Substitutions in a minibinder against FAR-RED IMPAIRED RESPONSE 1-like

The target was the protein FAR-RED IMPAIRED RESPONSE 1-like, from Cannabaceae.

Target sequence: MSHVALQSGGYERIPCQLQDVYNRVASAKREEKIETDSEGALGFLDCLAEKDPNFFVVYQVDEENQLANLFWADGNSHVEYVAFGDVLGFDTTYMKNEYNKPLTVLIGVNHHFNTCIFGFALLLHEKLPSYCWLLQKFLECRGDKKPNVVVTDKDVAMKQAIMEQMPDVTHRLCA

Starting binder sequence: PPRELLRLAIILVEMIENFSPEELANYDIEDPDETDEQRVRRLILRGLVLLAEAILDPYEAASQ

Predicted starting complex, target first:
């Protein structure tokens, strides 16, 4: 396997951009003991939404001003949600990171019975406050367009969040 | 870039490192022979890479 150019959506990215990402992360790992504020950094995330109208990102910080919850999606996810968003699924099993923030993936099924993705979240915990935040921001992102059915693999906190944020939506558990 | 963006980038790269070199080379390329599981992994990787690139640097070089 050789290096291959990265491509995304409406513009091309080259291998040196990916190399740049890895180089910056390597530098940050060398300095990871320095954990200080960054109101400017979180403001930069807000500016990303302005620079790329096809890309959506929102976040929440905790009481110590550290990243707690994050949701993002590209413009294709919006088109797919308009078309296929009647049934919304959540899956948290695909990945974990060293900081133990579960990756939540918002999924649907298209007209070819293939999985489509409506967005991603990094949540502080799999508990009611984080789930309520996610549902709230997802609906805001999608102009308050609700699904007809929400399907989850479990659990009590997600059921409660759905009852609070989407009271008219049917909740089903996936076997 | 501010420190919290760098911490987010570290988290993203650590997740990206769970993917094989072949997956990394083809994250933005549909494969008509992929299984649905392979498709979901590819789409997840794509979402991670797009966010990492968006937060790390001169977006202007890639978006021109």
């Amino acid at each position: 396997m050789s290096h291959v150019a990265l491509q995304s959506g409406g513009y091309e990215r080259i291998p040196c951009q990916l190399q740049d990402v890895y180089n910056r992360v390597a530098s940050a790992k060398r300095e990871e003991k320095i954990e200080t504020d960054s109101e400017g950094a979180l403001g930069f995330l807000d500016c990303l939404a302005e620079k790329d109208p096809n890309f959506f990102v929102v976040y929440q910080v905790d009481e110590e001003n550290q990243l707690a919850n994050l949701f993002w999606a590209d413009g294709n996810s919006h088109v797919e949600y308009v078309a296929f968003g009647d049934v919304l699924g959540f899956d948290t099993t695909y990945m974990k990171n060293e900081y133990n923030k579960p990756l939540t993936v918002l999924i649907g099924v298209n007209h070819h019975f293939n999985t489509c993705i409506f967005g991603f979240a990094l949540l502080l915990h799999e508990k009611l406050p984080s789930y309520c935040w996610l549902l709230q921001k997802f609906l805001e992102c999608r102009g308050d367009k609700k699904p007809n059915v929400v399907v989850t693999d479990k659990d009590v906190a997600m059921k409660q969040a759905i009852m609070e944020q989407m009271p008219d939506v049917t909740h089903r558990l996936c076997a | 870039p501010p420190r919290e963006l760098l911490r987010l980038a570290i988290i993203l790269v650590e997740m990206i490192e769970n993917f094989s070199p072949e997956e990394l080379a083809n994250y933005d390329i549909e494969d008509p022979d992929e299984t649905d599981e392979q498709r979901v992994r590819r789409l997840i990787l794509r979402g991670l890479v797009l966010l990492a690139e968006a937060i790390l640097d001169p977006y202007e070089a890639a978006s021109q």

All structures and binding outcomes here were predicted by computation, and none was measured.

1. The first variant made Arg3→Val and Glu4→Ala in the binder's first helix. Arg3 had hydrogen-bonded to target Thr36, and Glu4 had rested against target Gln66. Predicted binding was about the same, so the starting design was retained. The binder shifted, placing Val3 against target Lys33, Ile34 and Glu35, and Ala4 against target Ser38. This packing may have offset the lost hydrogen bond.

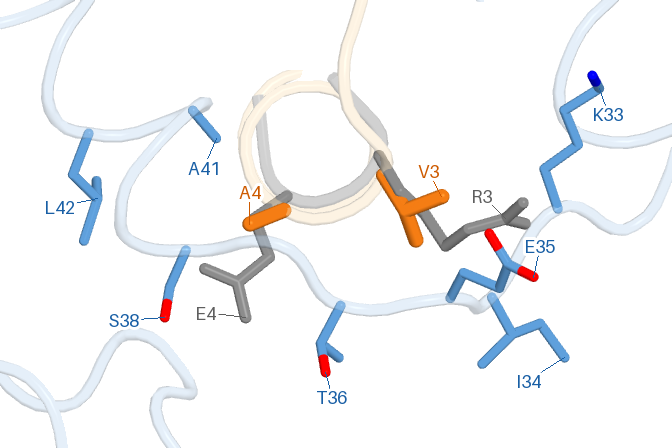
Arg3→Val and Glu4→Ala, with old side chains gray, new ones orange, and target residues including Ile34, Thr36 and Ser38 blue. Here and below, any dashes link polar atoms that lie close in one sampled model; only those that persist from model to model count as bonds in the text.

2. Glu4→Val was combined with Asp36→Glu and Leu51→Ala in the third helix. Glu4 had touched target Gln66, Asp36 had hydrogen-bonded to target Thr115, and Leu51 had lain against target Phe55 and Trp72. The combination was predicted to strengthen binding and was carried forward. In a changed pose, Val4 met target Val61, while binder Pro1 and Leu5 reached target Tyr59. Glu36 kept a bond to the Thr115 backbone and touched target Asn114, and Ala51 stayed against Trp72. A nonpolar residue at position 4 and a smaller one at 51 may have let the helices settle better, though their effects were not separated.

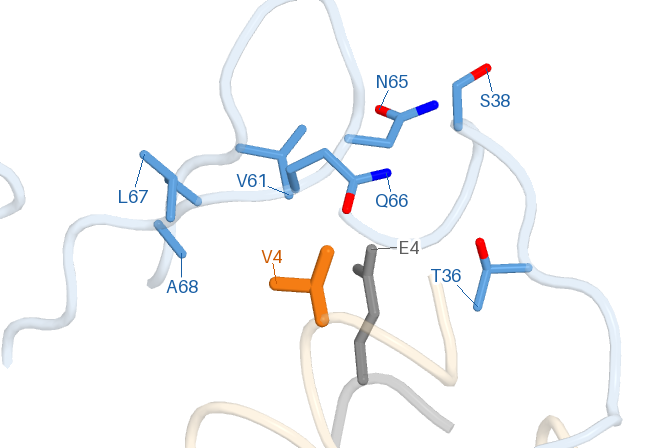
Glu4→Val, with target Val61, Asn65, Gln66 and Leu67.

3. Met15→Phe and Leu48→Val altered the first and third helices. Met15 had contacted target Met95, Leu103 and Leu122, and Leu48 had contacted target Trp72 and Leu103. Modelled binding weakened relative to the best design so far, and both were dropped. Phe15 kept methionine's partners and added target Asn97, but Val48 only grazed Trp72. Valine was perhaps too short for this hydrophobic patch, although the rigid ring at position 15 could also have contributed.

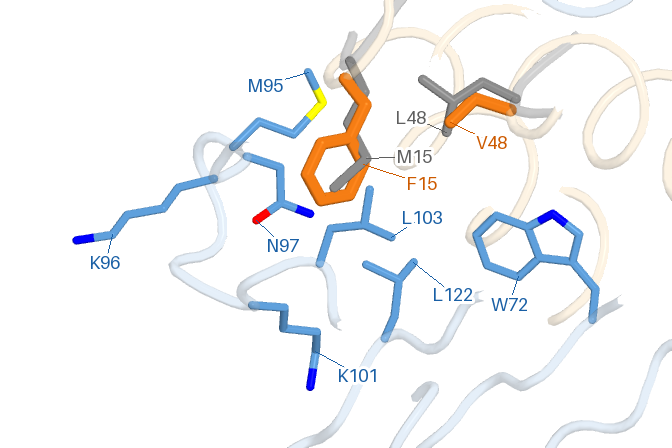
Met15→Phe and Leu48→Val, with target Trp72, Met95, Leu103 and Leu122.

4. Val4→Tyr came with Pro58→Glu, late in the third helix. Val4 had touched target Val61, while Pro58 had no consistent partner. The pair was predicted to strengthen binding, giving a new best design so far. Tyr4 lay against target Tyr59 and Val61, and Glu58 hydrogen-bonded to that same tyrosine. The binder's own Tyr59 gained a hydrogen bond to target Glu32. Broader ring packing, the new bonds and the removal of a proline from a helix were all plausible contributors.

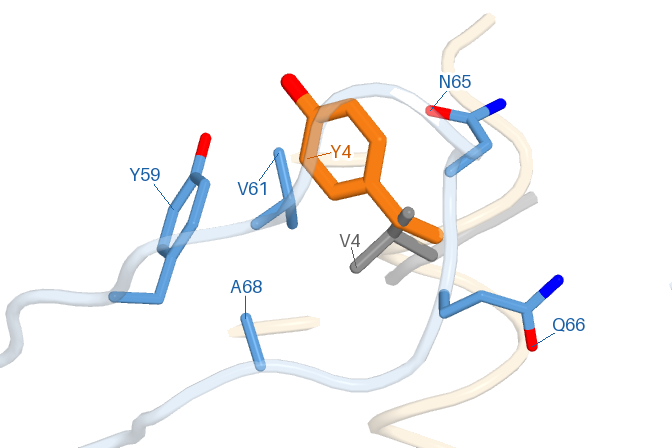
Val4→Tyr, with target Tyr59, Val61 and Asn65.

5. Arg7→Tyr replaced a first-helix residue hydrogen-bonded to target Gln66, and Leu43→Asp replaced a third-helix residue resting on target Ile117. Predicted binding weakened sharply, and neither was kept. Tyr7 touched target Ile34 in place of Gln66, and Asp43 made only glancing contact with target Ile117 and Phe120. A carboxylate beside these nonpolar strand residues probably gave up water without gaining a partner, and the lost hydrogen bond may have added to the cost.

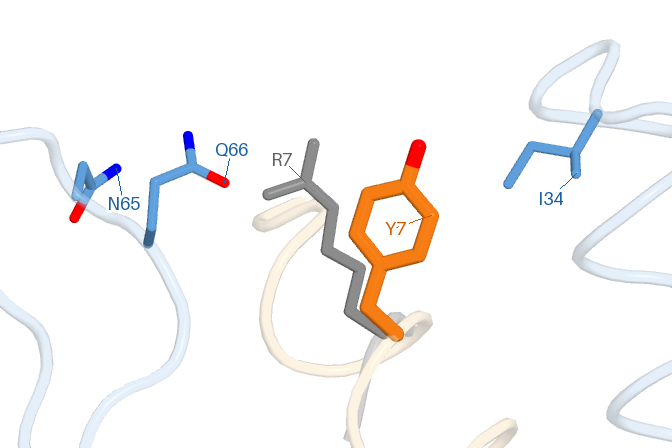
Arg7→Tyr, with target Ile34, Asn65 and Gln66.

6. Pro1→Met, Tyr4→Phe and Glu60→Asn changed both ends of the binder. Pro1 had brushed target Glu32, Tyr4 had covered target Tyr59 and Val61, and Glu60 had formed a salt bridge with target Arg24. With computed binding essentially unchanged, the variant was set aside. Phe4 preserved the ring contacts, suggesting that the hydroxyl was dispensable. Met1 found no lasting partner and Asn60 scarcely reached Arg24, but new contacts from binder Asn18 to target Met95 and Lys96 may have compensated.

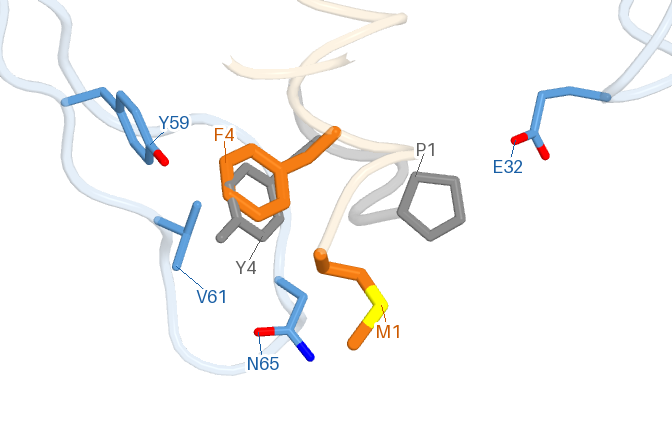
Tyr4→Phe and Pro1→Met, with target Glu32, Tyr59 and Val61.

7. Near the binder's C-terminus, Glu58→Ala was paired with Ala62→Leu. Glu58 had hydrogen-bonded to target Tyr59, and Ala62 had made no regular contact. Binding was predicted to hold about level, and the best design so far stood. Ala58 lost touch with the target, and Leu62 only skimmed target Tyr59. The Glu58 hydrogen bond therefore seemed unlikely to be the main source of the gain in variant 4.

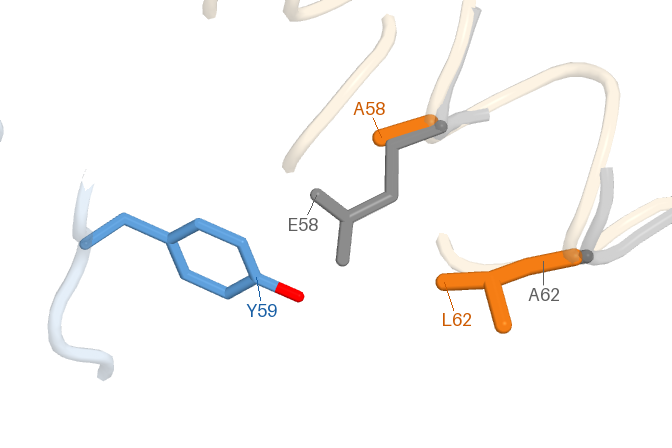
Glu58→Ala and Ala62→Leu, with target Tyr59.

8. Leu48→Tyr and Asp57→Trp both lay in the third helix. Leu48 had leaned on target Trp72, and Asp57 had formed salt bridges with target Arg24 and Lys51. The substitutions were predicted to weaken binding greatly and were discarded. The binder moved, with Tyr48 touching target Trp72 and Leu103 and Trp57 holding no stable contact. Losing the salt bridges was a likely cause, though the added bulk at position 48 may also have displaced the helix.

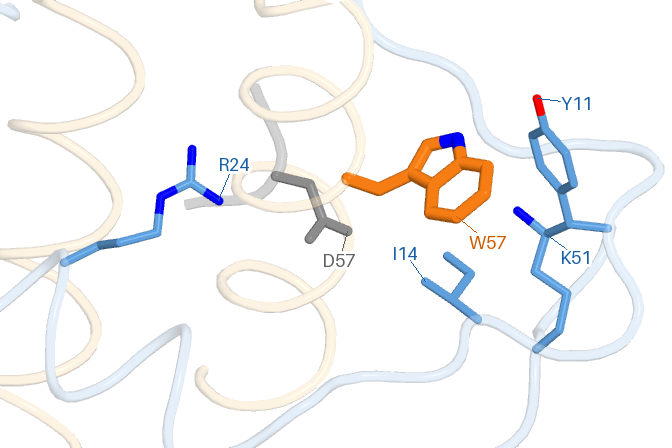
Asp57→Trp, with target Tyr11, Ile14, Arg24 and Lys51.

9. Asn18→Gln, at the end of the first helix, accompanied Val49→Ile in the third. Asn18 had lightly touched target Met95 and Lys96, and Val49 had sat against target Gln17. Predicted binding strengthened, and both were carried forward. Gln18 settled against Met95, and Ile49 kept Gln17. Elsewhere, binder Arg7 bonded to the backbone of target Gln66, while binder Leu12 and Leu48 reached target Leu122 and Leu103, respectively. The slightly larger side chains may have improved the overall fit, but neither was tested alone.

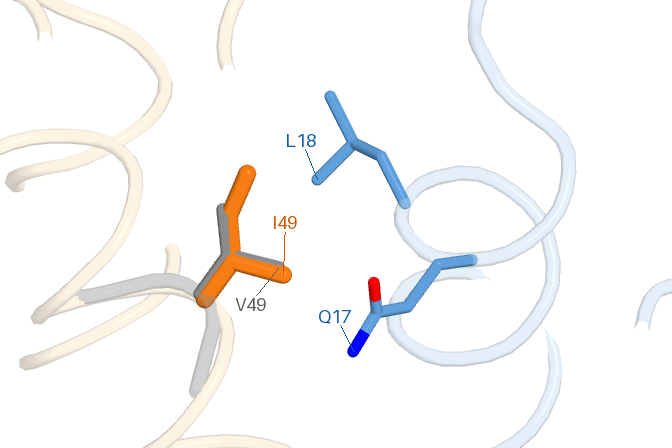
Val49→Ile, with target Gln17 and Leu18.

10. Tyr4→Glu was made together with Gln18→Asn. Tyr4 had spread across target Tyr59, Val61, Asn65 and Leu67, and Gln18 had touched target Met95. Modelled binding became much weaker, so the variant was rejected. Glu4 contacted only target Asn65 and Gln66, Asn18 drew back from Met95, and the contacts just gained by binder Arg7, Leu12 and Leu48 disappeared. Glutamate was probably a poor replacement for a ring on this largely nonpolar surface, though the reversion at 18 may have shared responsibility.

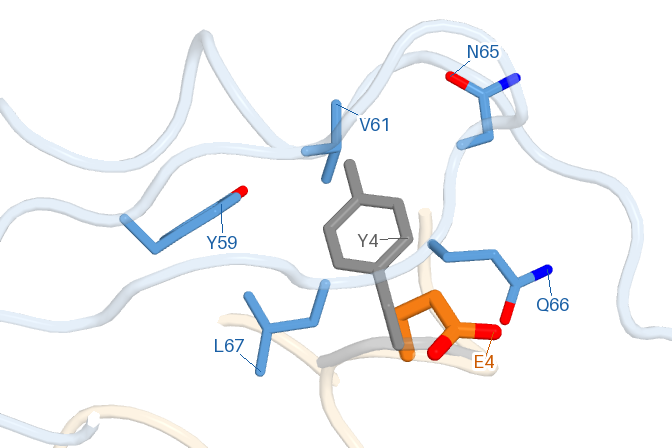
Tyr4→Glu, with target Tyr59, Val61, Asn65, Gln66 and Leu67.

11. Leu5→Val and Gln18→Glu sat at opposite ends of the first helix, where Leu5 had contacted target Tyr59 and Gln18 target Met95. They were predicted to weaken binding and were not adopted. Both new residues kept those partners, so their direct contacts did not explain the result. Binder Arg7 lost its bond to the target Gln66 backbone, and valine's lower helix propensity or the new charge may have mattered.

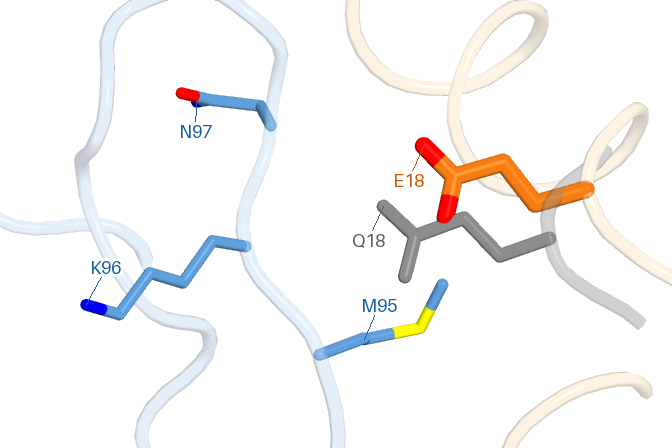
Gln18→Glu, with target Met95, Lys96 and Asn97.

12. Leu5→Met was joined by Leu56→Tyr in the third helix. Leu5 had touched target Tyr59, and Leu56 had nestled against Val21, Arg24 and Val25 on a target helix. A large loss of predicted binding ruled the pair out. The binder repositioned, with Met5 moving to target Phe44. Tyr56 hydrogen-bonded to the Arg24 backbone but left both valines. That bond may have been a poor exchange for leucine's hydrophobic fit, although Met5 could also have driven the movement.

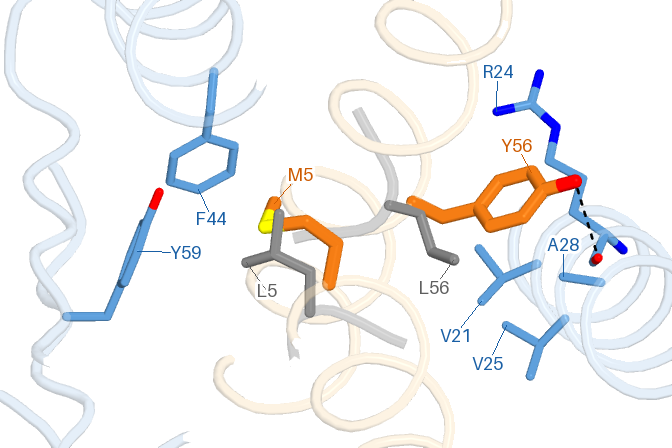
Leu56→Tyr and Leu5→Met, with target Val21, Arg24, Val25, Phe44 and Tyr59.

13. Tyr4→Glu was next paired with Ile11→Phe, also in the first helix. Tyr4 had contacted target Tyr59, Val61, Asn65 and Leu67, while Ile11 had grazed target Leu67 and Leu122. This was predicted to weaken binding markedly, and the best design so far remained. Glu4 retained only Val61, while Phe11 lay against target Leu67 and Tyr99. Alongside variant 10, this pointed to glutamate at position 4 as a likely cause, leaving the effect of Phe11 uncertain.

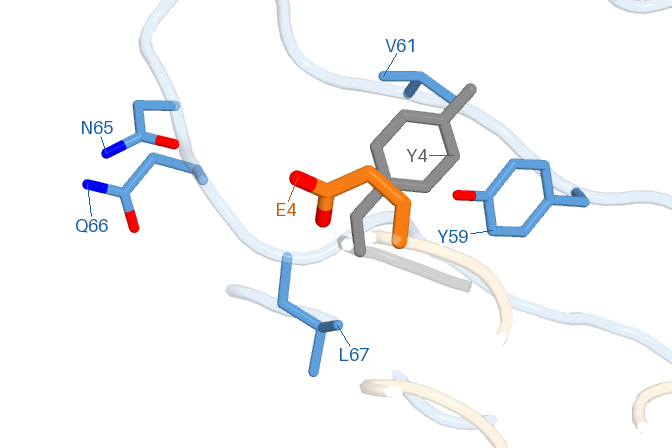
Tyr4→Glu, shown among target residues including Tyr59, Val61 and Leu67.

14. Pro21→Asn, in the second helix, came with Glu60→Trp. Pro21 had no persistent contact, and Glu60 had formed a salt bridge with target Arg24. Expected binding hardly changed, and neither was retained. Asn21 brushed target Arg13, and Trp60 lay along target Ser27, Ala28 and Glu31. As in variant 6, the Glu60 salt bridge appeared replaceable, perhaps because binder Asp57 also paired with Arg24.

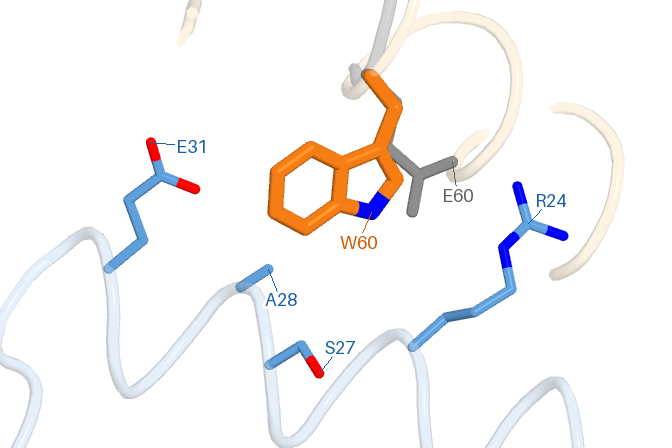
Glu60→Trp, with target Arg24, Ser27, Ala28 and Glu31.

15. Ile29→Glu, in a binder loop, was combined with Leu43→Glu and Ile44→Met in the third helix. Ile29 had no regular partner, Leu43 had touched target Ile117, and Ile44 had touched target Tyr94 and Phe120. Binding was predicted to weaken severely, and all were dropped. Glu29 stayed unengaged, while Met44 kept isoleucine's partners and added target Met95 and Leu103. Glu43 lost Ile117 and approached target Glu80. Lost packing and charge repulsion there were plausible causes, consistent with the poor result for aspartate in variant 5.

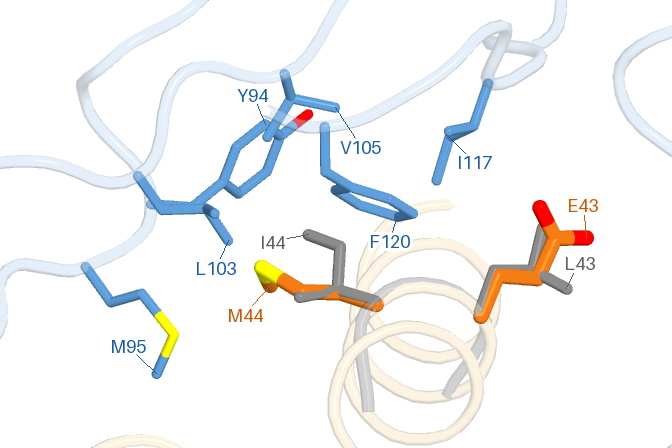
Ile44→Met and Leu43→Glu, with target Tyr94, Met95, Ile117 and Phe120.

16. Glu36→Asp and Ile44→Glu altered the third helix. Glu36 had touched target Asn114 and hydrogen-bonded to target Thr115, and Ile44 had rested against target Tyr94 and Phe120. Computed binding was far weaker, and the variant was discarded. Asp36 preserved the hydrogen bonds. Glu44 bonded to target Thr93 but sat among target Leu103, Val105 and Phe120, close to target Asp91. Placing an acid in nonpolar surroundings near another acid seemed the likelier source of the loss.

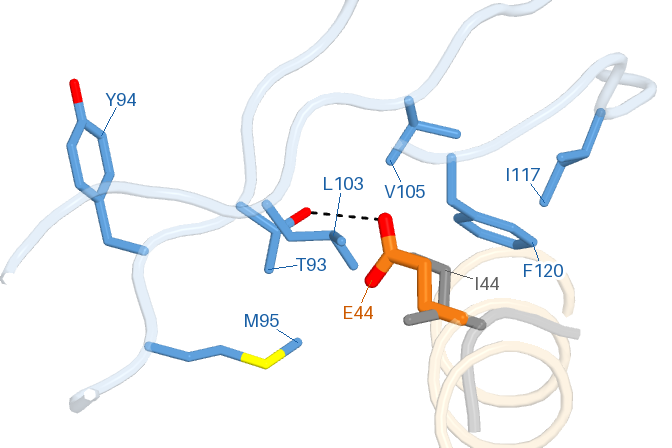
Ile44→Glu, with target Thr93, Tyr94, Leu103, Val105 and Phe120.

17. Phe19→Lys changed a binder loop residue that had touched target Met95, and Leu56→Ile changed the residue against target Val21, Arg24 and Val25. The pair was predicted to weaken binding and was not kept. Lys19 still reached Met95, while Ile56 kept Arg24 and Val25 but lost Val21. Isoleucine's branching may have fitted less well, or lysine may have been a poorer partner for methionine than an aromatic ring.

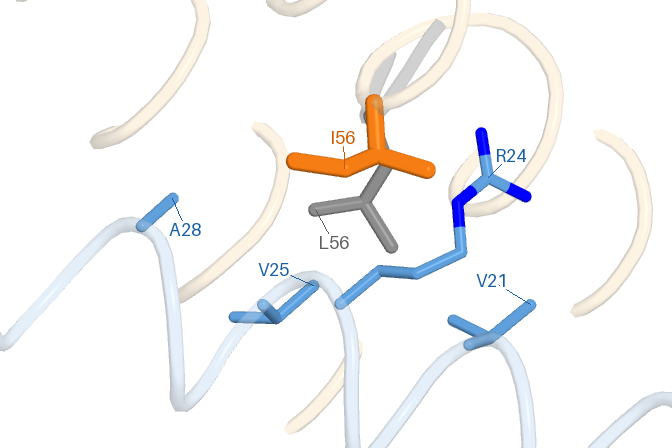
Leu56→Ile, with target Val21, Arg24, Val25 and Ala28.

The best design overall was variant 9, which differed from the start by Glu4→Tyr, Asn18→Gln, Asp36→Glu, Val49→Ile, Leu51→Ala and Pro58→Glu. It was predicted to bind far more strongly than the starting design, and its interface was modelled with confidence.

Final binder sequence: PPRYLLRLAIILVEMIEQFSPEELANYDIEDPDETEEQRVRRLILRGLILAAEAILDEYEAASQ

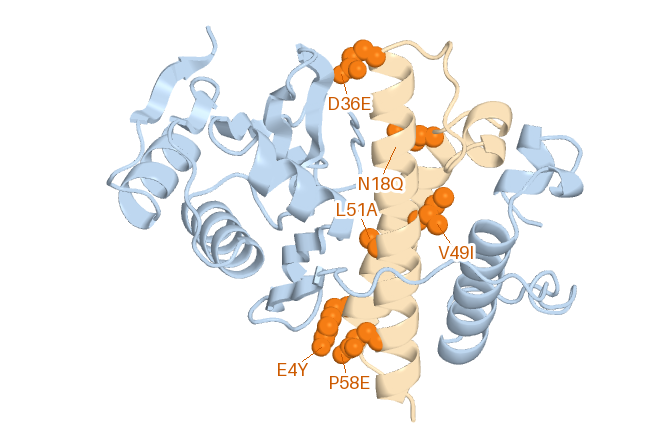
The final complex, with the target pale blue, the binder pale orange and the side chains that differ from the start as orange spheres.

The predictions favored a binder that laid hydrophobic faces of its first and third helices across the target's strands. Because substitutions always came in groups, the preferences at single positions were inferred. Binder position 4 suited an aromatic ring, tyrosine or phenylalanine, against target Tyr59 and Val61. Positions 43 and 44 favored nonpolar side chains against target Ile117, Tyr94 and Phe120. Binder Met15 and Leu48 covered the patch around target Trp72, Leu103 and Leu122, with a small alanine accommodated at 51. On the target's helix, binder Leu56 fitted Val21 and Val25, and the slightly larger Gln18 and Ile49 were favored together beside target Met95 and Gln17.

Among polar contacts, the predictions favored keeping binder Asp57 paired with target Arg24 and Lys51, Arg7 bonded to target Gln66, and an acid at position 36 bonded to target Thr115. Binder positions 1, 3, 21, 58, 60 and 62 appeared more tolerant. The predictions argued most strongly against acids at binder positions 4, 43 and 44, and against variants that put large aromatic residues at 7, 48, 56 or 57. They also disfavored variants that traded leucine for valine or isoleucine at 5, 48 or 56.